Client: The target is a DUF1801 domain-containing protein: MVSIKSKEIEDYVNGLTDLQKELVLAIRDAVLSADERIQESIKWSSIAFFNKKNICGFRVAKAHVTLLFMEGASLSDTYNILQGNGAKARIYKLTNVSEINSKALAELVNESLDKGM

The starting minibinder is: ESIRERMIREMEKVLEEVRKEDPDEAKRAEKALEKVKNGEYRKEMEEFAFRFADKSLELVDLWMEYQ

Folding the sequences together gives this model.
């Protein structure tokens, strides 16, 4: 588990339900573990992950969590985990921790970094 | 039609869906839309787009182009 060093992020996480928290923390671990360059902050009233530019960020609902990739259409997504028909944006929607594909997330994050994000 | 006008139109479409599903969330979303209509509220536009990305990726794309 990647530690939380920001009070703003800690406060955000502590405000989540047990389901939301479990999903958010597991996805966060996968994203941050993919590369040490990835940073996190509160943006859009949720956790966003970035390096030079925003790569992805959470949308948290009652029964699911969505990880939004703002330029997801440009990513190879070889595991086919992204959904959506936008020109650029894509989402990864999750309802339980067993659905998390950490290899797929690492691929998406690494490719985003390689593309200058 | 400008990117801002397209964003407002898409925000209105999203709001219509939210009203059917969650009236309390719709009230908060209406306040954000009203601010955007009456001025350049970039933070409110951004938060709306990412808050409702599940309902409209077009809105996210539009915001990315607008900024």
């Amino acid at each position: 588990m990647v530690s939380i060093k920001s009070k703003e992020i800690e406060d955000y996480v502590n405000g989540l339900t047990d389901l939301q928290k479990e999903l958010v923390l597991a996805i966060r671990d996968a994203v941050l573990s993919a590369d040490e360059r990835i940073q996190e902050s509160i943006k859009w009233s949720s956790i966003a992950f970035f390096n030079k530019k925003n790569i992805c960020g959470f949308r948290v609902a009652k029964a699911h969590v969505t990880l939004l990739f703002m330029e997801g259409a440009s990513l190879s997504d070889t595991y086919n985990i992204l959904q959506g028909n936008g020109a650029k944006a894509r989402i990864y929607k999750l309802t339980n921790v067993s659905e998390i594909n950490s290899k797929a997330l690492a691929e998406l994050v690494n490719e985003s970094l390689d593309k200058g994000m | 039609e400008s990117i801002r006008e397209r964003m407002i139109r898409e925000m209105e479409k999203v709001l219509e869906e939210v009203r059917k599903e969650d009236p309390d969330e719709a009230k908060r979303a209406e306040k954000a839309l009203e601010k955007v209509k009456n001025g350049e509220y970039r933070k409110e536009m951004e938060e709306f787009a990412f808050r409702f990305a599940d309902k409209s990726l077009e809105l996210v794309d539009l915001w990315m182009e607008y900024q």

Consultant: Every structure and binding effect discussed here is computed, not measured.

Client: True or false: p.Glu46Gln is predicted to outperform the starting design.

Consultant: False, the two tie, so the start remains the working design. Glu46, in binder helix 3, rests against target Trp44 and hydrogen-bonds to it. Glutamine keeps only the packing, suggesting that the bond adds little here.

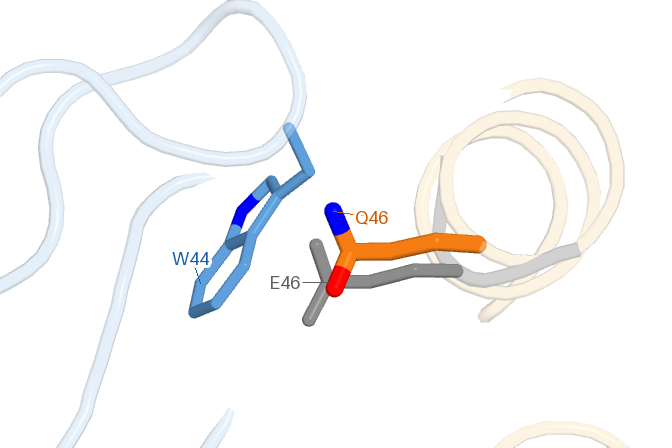
p.Glu46Gln beside target Trp44, with the old side chain gray, the new one orange and target residues blue. Throughout, dashed lines are the polar contacts of just the one model drawn; a bond that most other predictions lack is treated as absent in the text.

Client: Say we engineer p.Ala53Pro into the binder. Gain, loss or no real change?

Consultant: A predicted gain, and it is kept. This loop position trades contact with target Leu68 for contact with target Arg59. Proline restricts the backbone, which may hold the loop in a suitable shape.

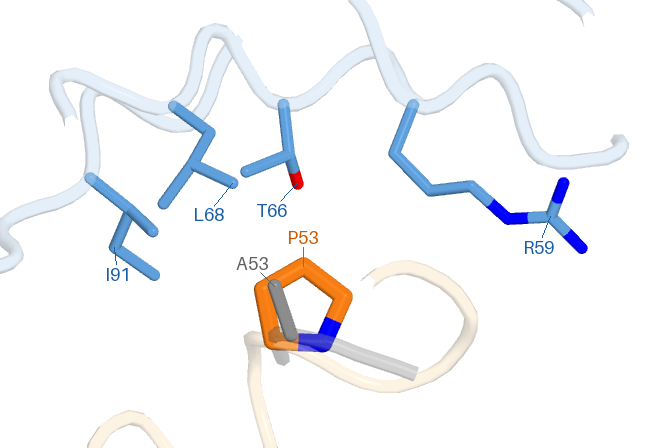
p.Ala53Pro among target Arg59, Thr66, Leu68 and Ile91.

Client: What is the predicted binding consequence of p.Asp54Glu + p.Asp61Asn?

Consultant: Decline. In the binder's loop, Glu54 preserves the hydrogen bonds to target His64 and Thr66. In helix 4, Asp61 bonds to the target backbone at Ala87, Lys88 and Ala89, whereas asparagine loses Ala87. A neutral amide may suit that stretch less well than a carboxylate, but either mutation could be responsible.

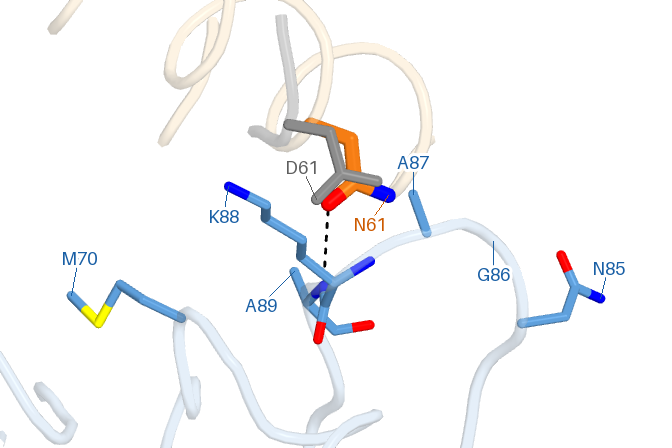
p.Asp61Asn with target Met70 and Asn85 through Ala89.

Client: True or false: p.Leu57Glu + p.Asp61Glu changes predicted binding very little.

Consultant: False; it deteriorates sharply. Leu57, in binder helix 4, lies against target Gly84 and Ala89, near the backbone that binder Asp61 holds. The candidate has no reliable placement on the target. Burying a charge in place of leucine could be costly, though the pair leaves that unproven.

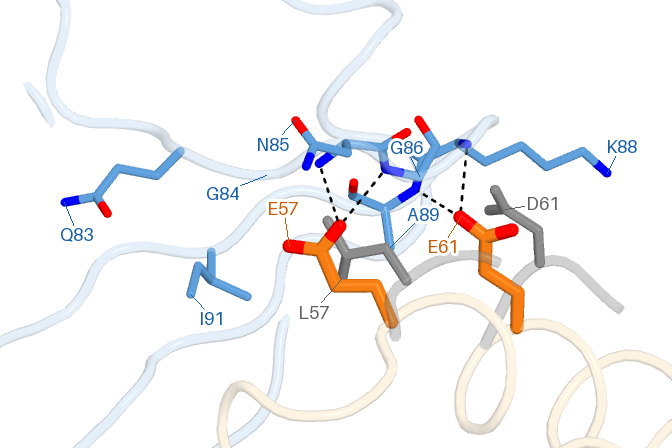
p.Leu57Glu + p.Asp61Glu near target Gly84, Gly86, Lys88 and Ala89.

Client: True or false: p.Arg51Pro is expected to outperform the working design.

Consultant: False, it underperforms. Both residues only graze target Arg59, so the contacts don't explain it. Proline lacks a backbone amide hydrogen and may distort the end of binder helix 3.

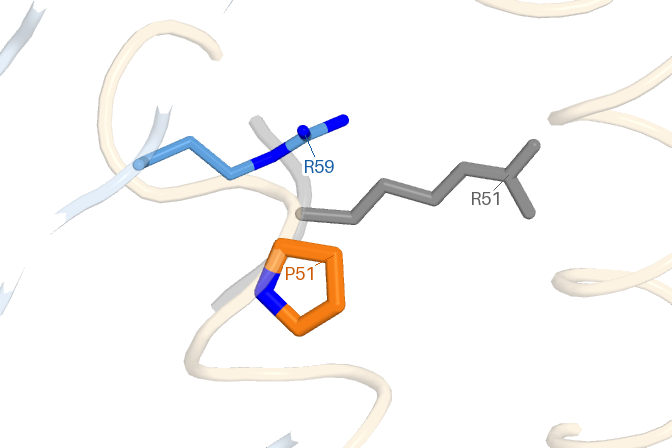
p.Arg51Pro beside target Arg59.

Client: Suppose we introduce p.Glu47Asp. Gain, loss or no real change?

Consultant: No real change is predicted, so glutamate stays. From binder helix 3 it brushes target Trp44 and Ser45, while the shorter aspartate brushes only Trp44. Binder Met64 also leaves target Met70, at no evident cost.

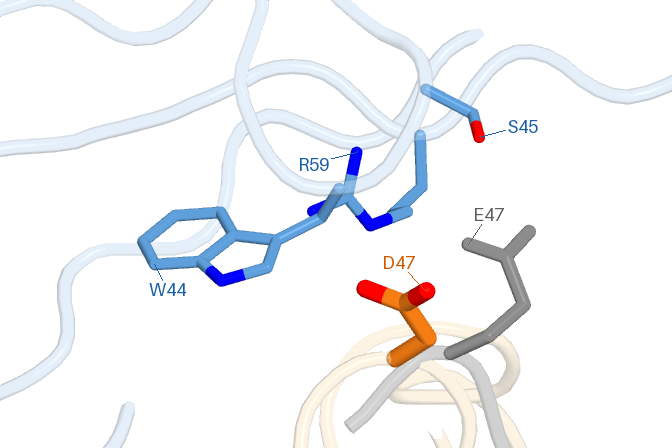
p.Glu47Asp with target Trp44, Ser45 and Arg59.

Client: Give me a verdict on the modelled effect of p.Phe50Met + p.Asp61Glu.

Consultant: Improvement, and both are carried forward. In binder helix 3, Phe50 contacts target Trp44 and Leu68; methionine keeps Trp44 and adds a backbone hydrogen bond to target Arg59. Binder Glu61 retains all three bonds to the target backbone and now lies against target Gly86. Binder Asp22 also gains a salt bridge to target Lys62. This candidate cannot show which mutation deserves credit.

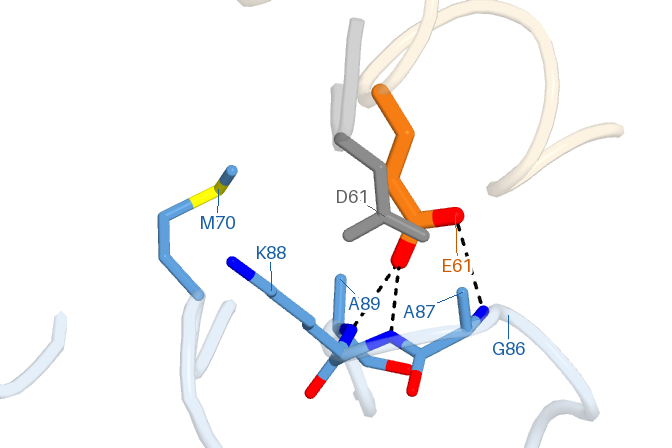
p.Asp61Glu with target Met70 and Gly86 through Ala89.

Client: True or false: p.Pro53Ala + p.Glu61Asn makes little difference.

Consultant: False; predicted binding deteriorates. Binder Pro53 sits against target Arg59 and Thr66, while alanine only skims Arg59 and Leu68. Binder Asn61 exchanges the backbone bond at target Ala87 for one at Asn85, and salt bridges to target Lys62 and Lys93 disappear elsewhere. A looser loop, the missing carboxylate or both may be to blame.

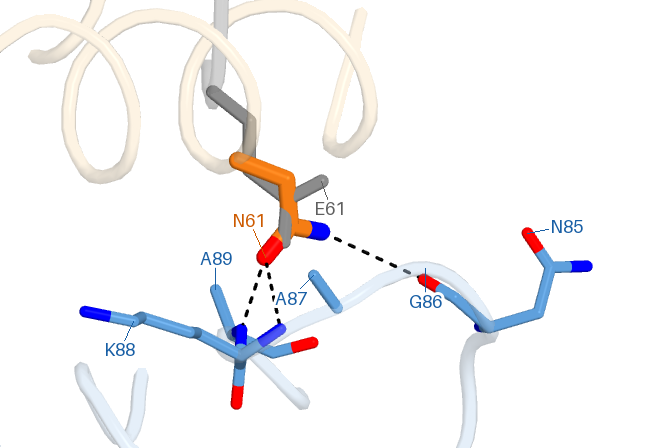
p.Glu61Asn beside target Asn85 through Ala89.

Client: True or false: p.Glu61Val is predicted to beat the working design.

Consultant: False, it falls far behind, with no dependable bound arrangement. Valine's short, nonpolar side chain cannot accept the hydrogen bonds that glutamate takes from target Ala87, Lys88 and Ala89, so it probably removes an anchor.

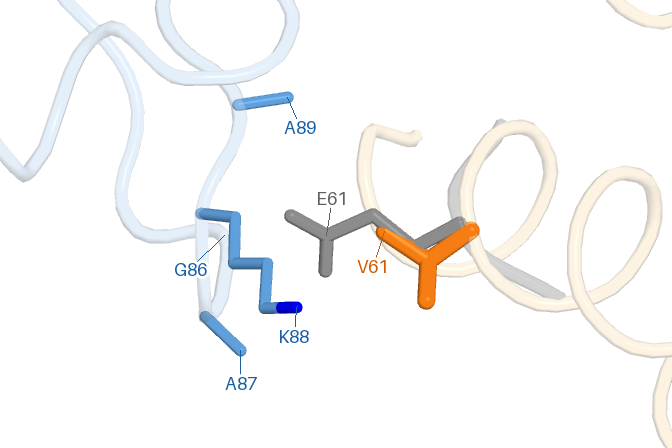
p.Glu61Val laid onto the earlier design's pose, beside target Gly86 through Ala89.

Client: Say we make p.Asp22Lys + p.Met50Gln. Gain, loss or no real change?

Consultant: A large predicted loss, and the new contacts are too uncertain to describe. Lysine puts a positive charge in the binder loop that paired with target Lys62, and glutamine puts a polar group where methionine met target Trp44. Either could do harm.

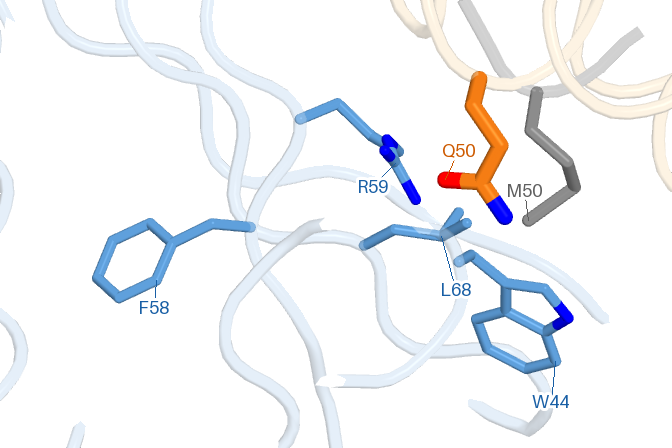
p.Met50Gln laid onto the earlier design's pose, with target Trp44, Phe58, Arg59 and Leu68.

Client: Describe the expected effect of p.Glu46Ile.

Consultant: Decline, and a steep one. Binder Glu46 leans on target Trp44, but the isoleucine candidate cannot be placed with confidence. A hydrophobic residue might seem suited to tryptophan; perhaps its branching near the backbone fits this helix site poorly.

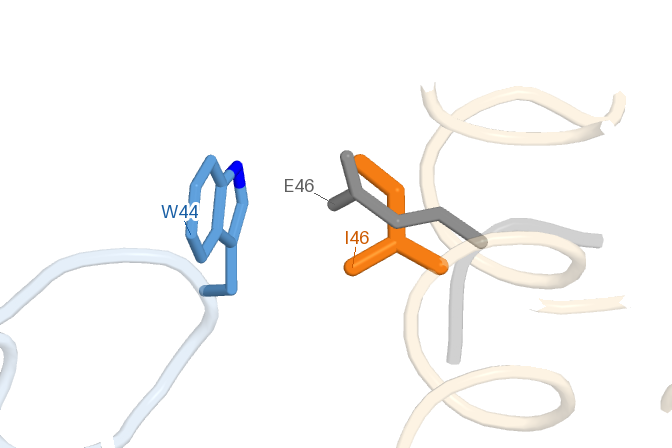
p.Glu46Ile beside target Trp44.

Client: True or false: p.Asp22Trp + p.Glu46Gln leaves modelled binding much the same.

Consultant: False; it deteriorates greatly. Binder Trp22 loses the salt bridge to target Lys62 and finds no lasting partner, while binder Gln46 hardly reaches target Trp44. The earlier tie for glutamine casts suspicion on tryptophan, but the working design has changed since then.

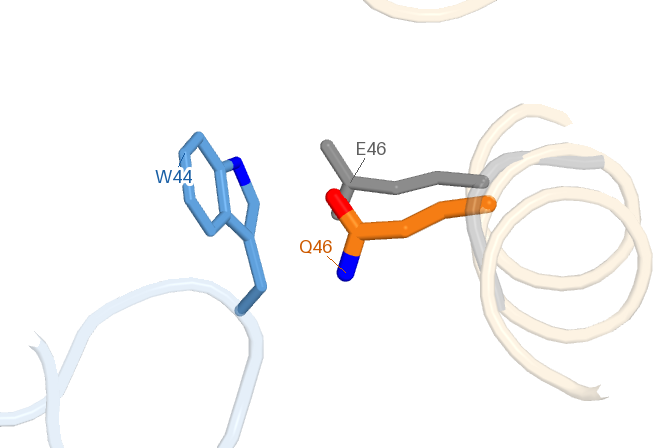
p.Glu46Gln next to target Trp44.

Client: True or false: p.Lys55Glu is expected to outperform the working design.

Consultant: True, and it is adopted. Lysine at this binder loop position has no stable target contact, and glutamate only grazes target Arg59. Elsewhere, binder Glu25 gains a salt bridge to that arginine and binder Glu47 engages target Trp44 and Ser45, although binder Asp54 releases target Lys93 and binder Met50 loses its backbone bond. The benefit may be indirect, from a more negative surface near the arginine.

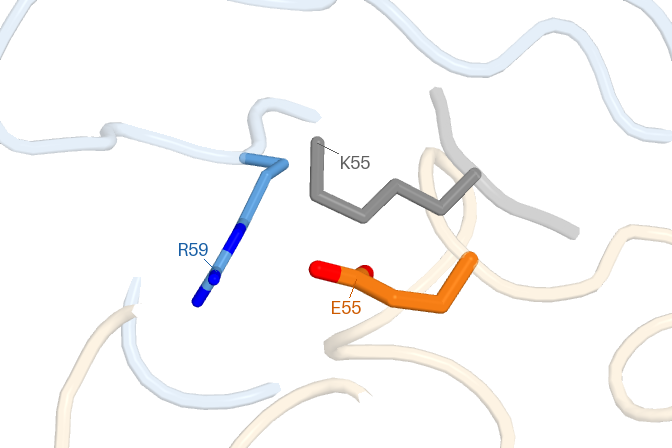
p.Lys55Glu beside target Arg59.

Client: Say we now introduce p.Pro53Ala alone. Gain, loss or no real change?

Consultant: A large predicted loss. Proline contacts target Arg59 and Leu68, and alanine keeps only Leu68. Binder Glu25 and Phe52 lose the arginine too, which supports the idea that a stiff loop organizes this patch.

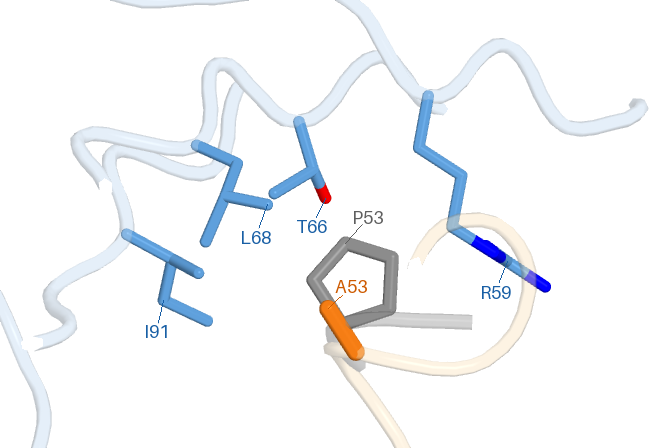
p.Pro53Ala among target Arg59, Thr66, Leu68 and Ile91.

Client: A verdict on the computed effect of p.Arg9Glu + p.Met50Phe?

Consultant: Decline, by a wide margin. Position 9, in binder helix 1, has no steady partner on the target either way. Binder Phe50 adds target Leu68 to methionine's Trp44 and Met70 contacts, but binder Glu47 and Phe52 stop packing against target Trp44 and Arg59, respectively. The ring may displace its neighbors, though the charge reversal could also matter.

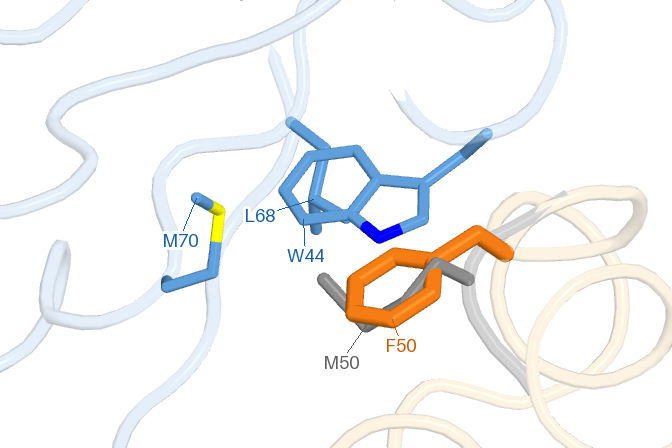
p.Met50Phe among target Trp44, Leu68 and Met70.

Client: True or false: p.Met50Phe by itself changes predicted binding very little.

Consultant: False; it deteriorates badly even alone. Phenylalanine keeps target Trp44 and swaps Met70 for Leu68, while binder Glu47 and Glu25 lose their holds on the target. Flexible methionine seems to accommodate these surrounding contacts better than a rigid ring.

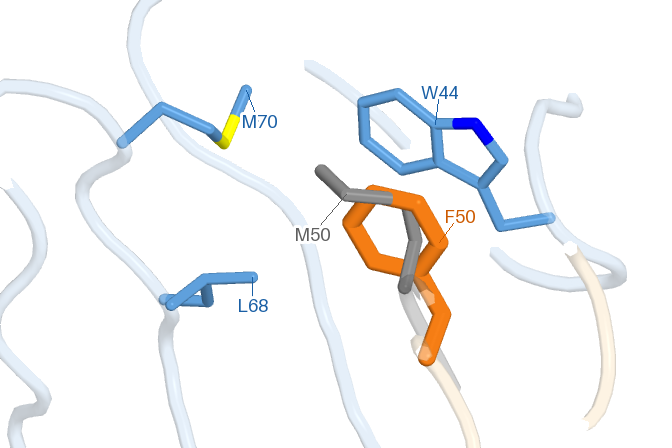
p.Met50Phe with target Trp44, Leu68 and Met70.

Client: True or false: p.Asp22Asn is predicted to bind better than the working design.

Consultant: False, it underperforms. Binder Asp22 now only brushes target Lys62, and asparagine has no persistent contact. Since the two are similar in size, the negative charge probably helps even without a close salt bridge.

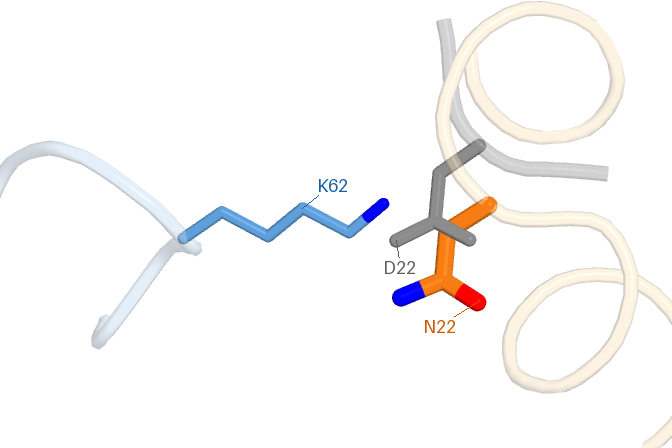
p.Asp22Asn near target Lys62.

Client: Suppose we build p.Phe52Glu + p.Glu61Trp. Gain, loss or no real change?

Consultant: A large predicted loss, with no trustworthy bound structure. The binder gives up both the loop ring that lies against target Arg59 and the carboxylate that holds target Ala87 through Ala89. Bulky tryptophan is unlikely to replace those bonds, but the two effects cannot be separated.

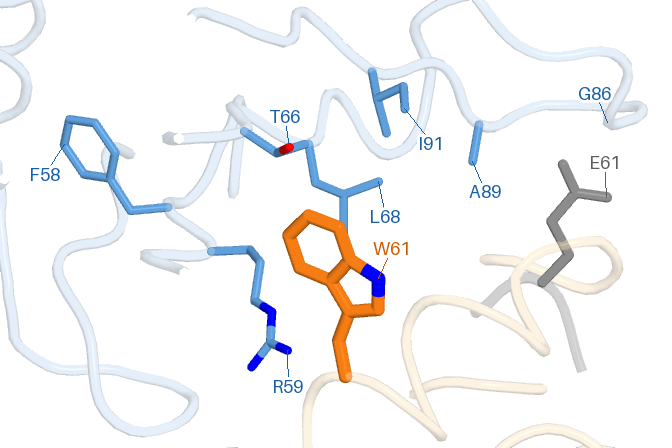
p.Glu61Trp laid onto the earlier design's pose, with target Arg59, Leu68, Gly86 and Ala89.

Client: Sum up the predicted effect of p.Asp22Asn + p.Asp54Met.

Consultant: Decline, a severe one. Binder Asn22 again loses touch with target Lys62. Binder Met54 abandons aspartate's hydrogen bonds to target His64 and Thr66 and settles against Ile91 and Lys93, while contacts from binder Glu25 and Glu47 vanish. Asparagine alone costs less, suggesting that methionine adds to the damage.

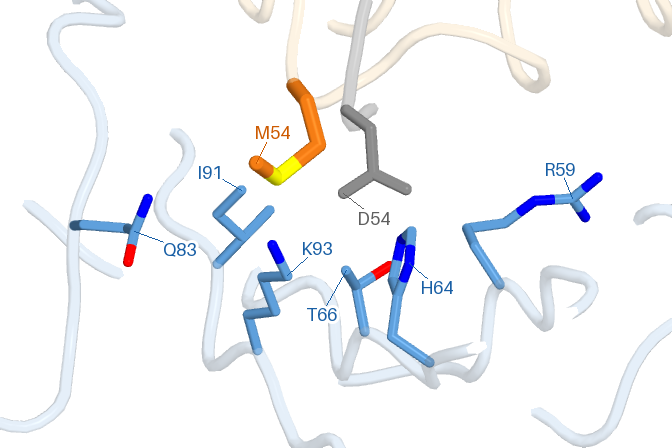
p.Asp54Met among target His64, Thr66, Ile91 and Lys93.

Client: Which design comes out best overall?

Consultant: The one carrying p.Phe50Met + p.Ala53Pro + p.Lys55Glu + p.Asp61Glu. It is predicted to be far better than the start, with a confidently modelled interface: ESIRERMIREMEKVLEEVRKEDPDEAKRAEKALEKVKNGEYRKEMEEFAMRFPDESLELVELWMEYQ

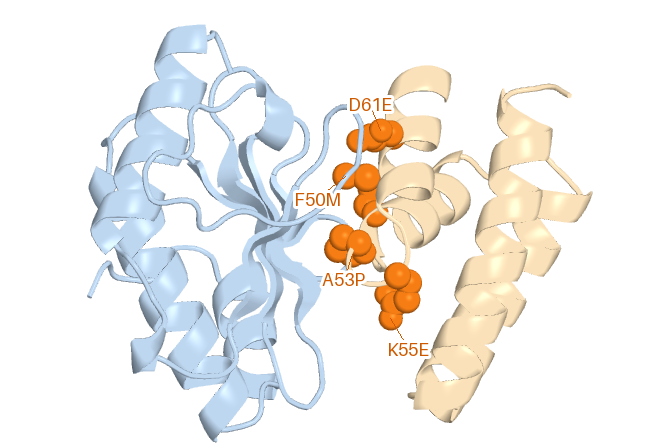
The final complex, with the target pale blue, the binder pale orange and side chains that differ from the start as orange spheres.

Client: What does this target want from a binder?

Consultant: The predictions favor a carboxylate at binder position 61 for the backbone of target Ala87 through Ala89, though glutamate is never compared with aspartate in isolation. They favor flexible Met50 against target Trp44 and Met70, rigid Pro53 against target Arg59 and Leu68, and acidic residues at binder positions 22 and 55, near target Lys62 and Arg59. With less certainty, since the evidence comes from paired mutations, they favor binder Asp54 for target His64 and Thr66, and nonpolar Leu57 for target Gly84 and Ala89.

In the binder, they argue against valine at 61, isoleucine at 46, proline at 51, a neutral residue at 22, and a return to Phe50 or Ala53. More hydrophobic bulk is no sure gain here, so judge each side chain also by the neighboring contacts it preserves.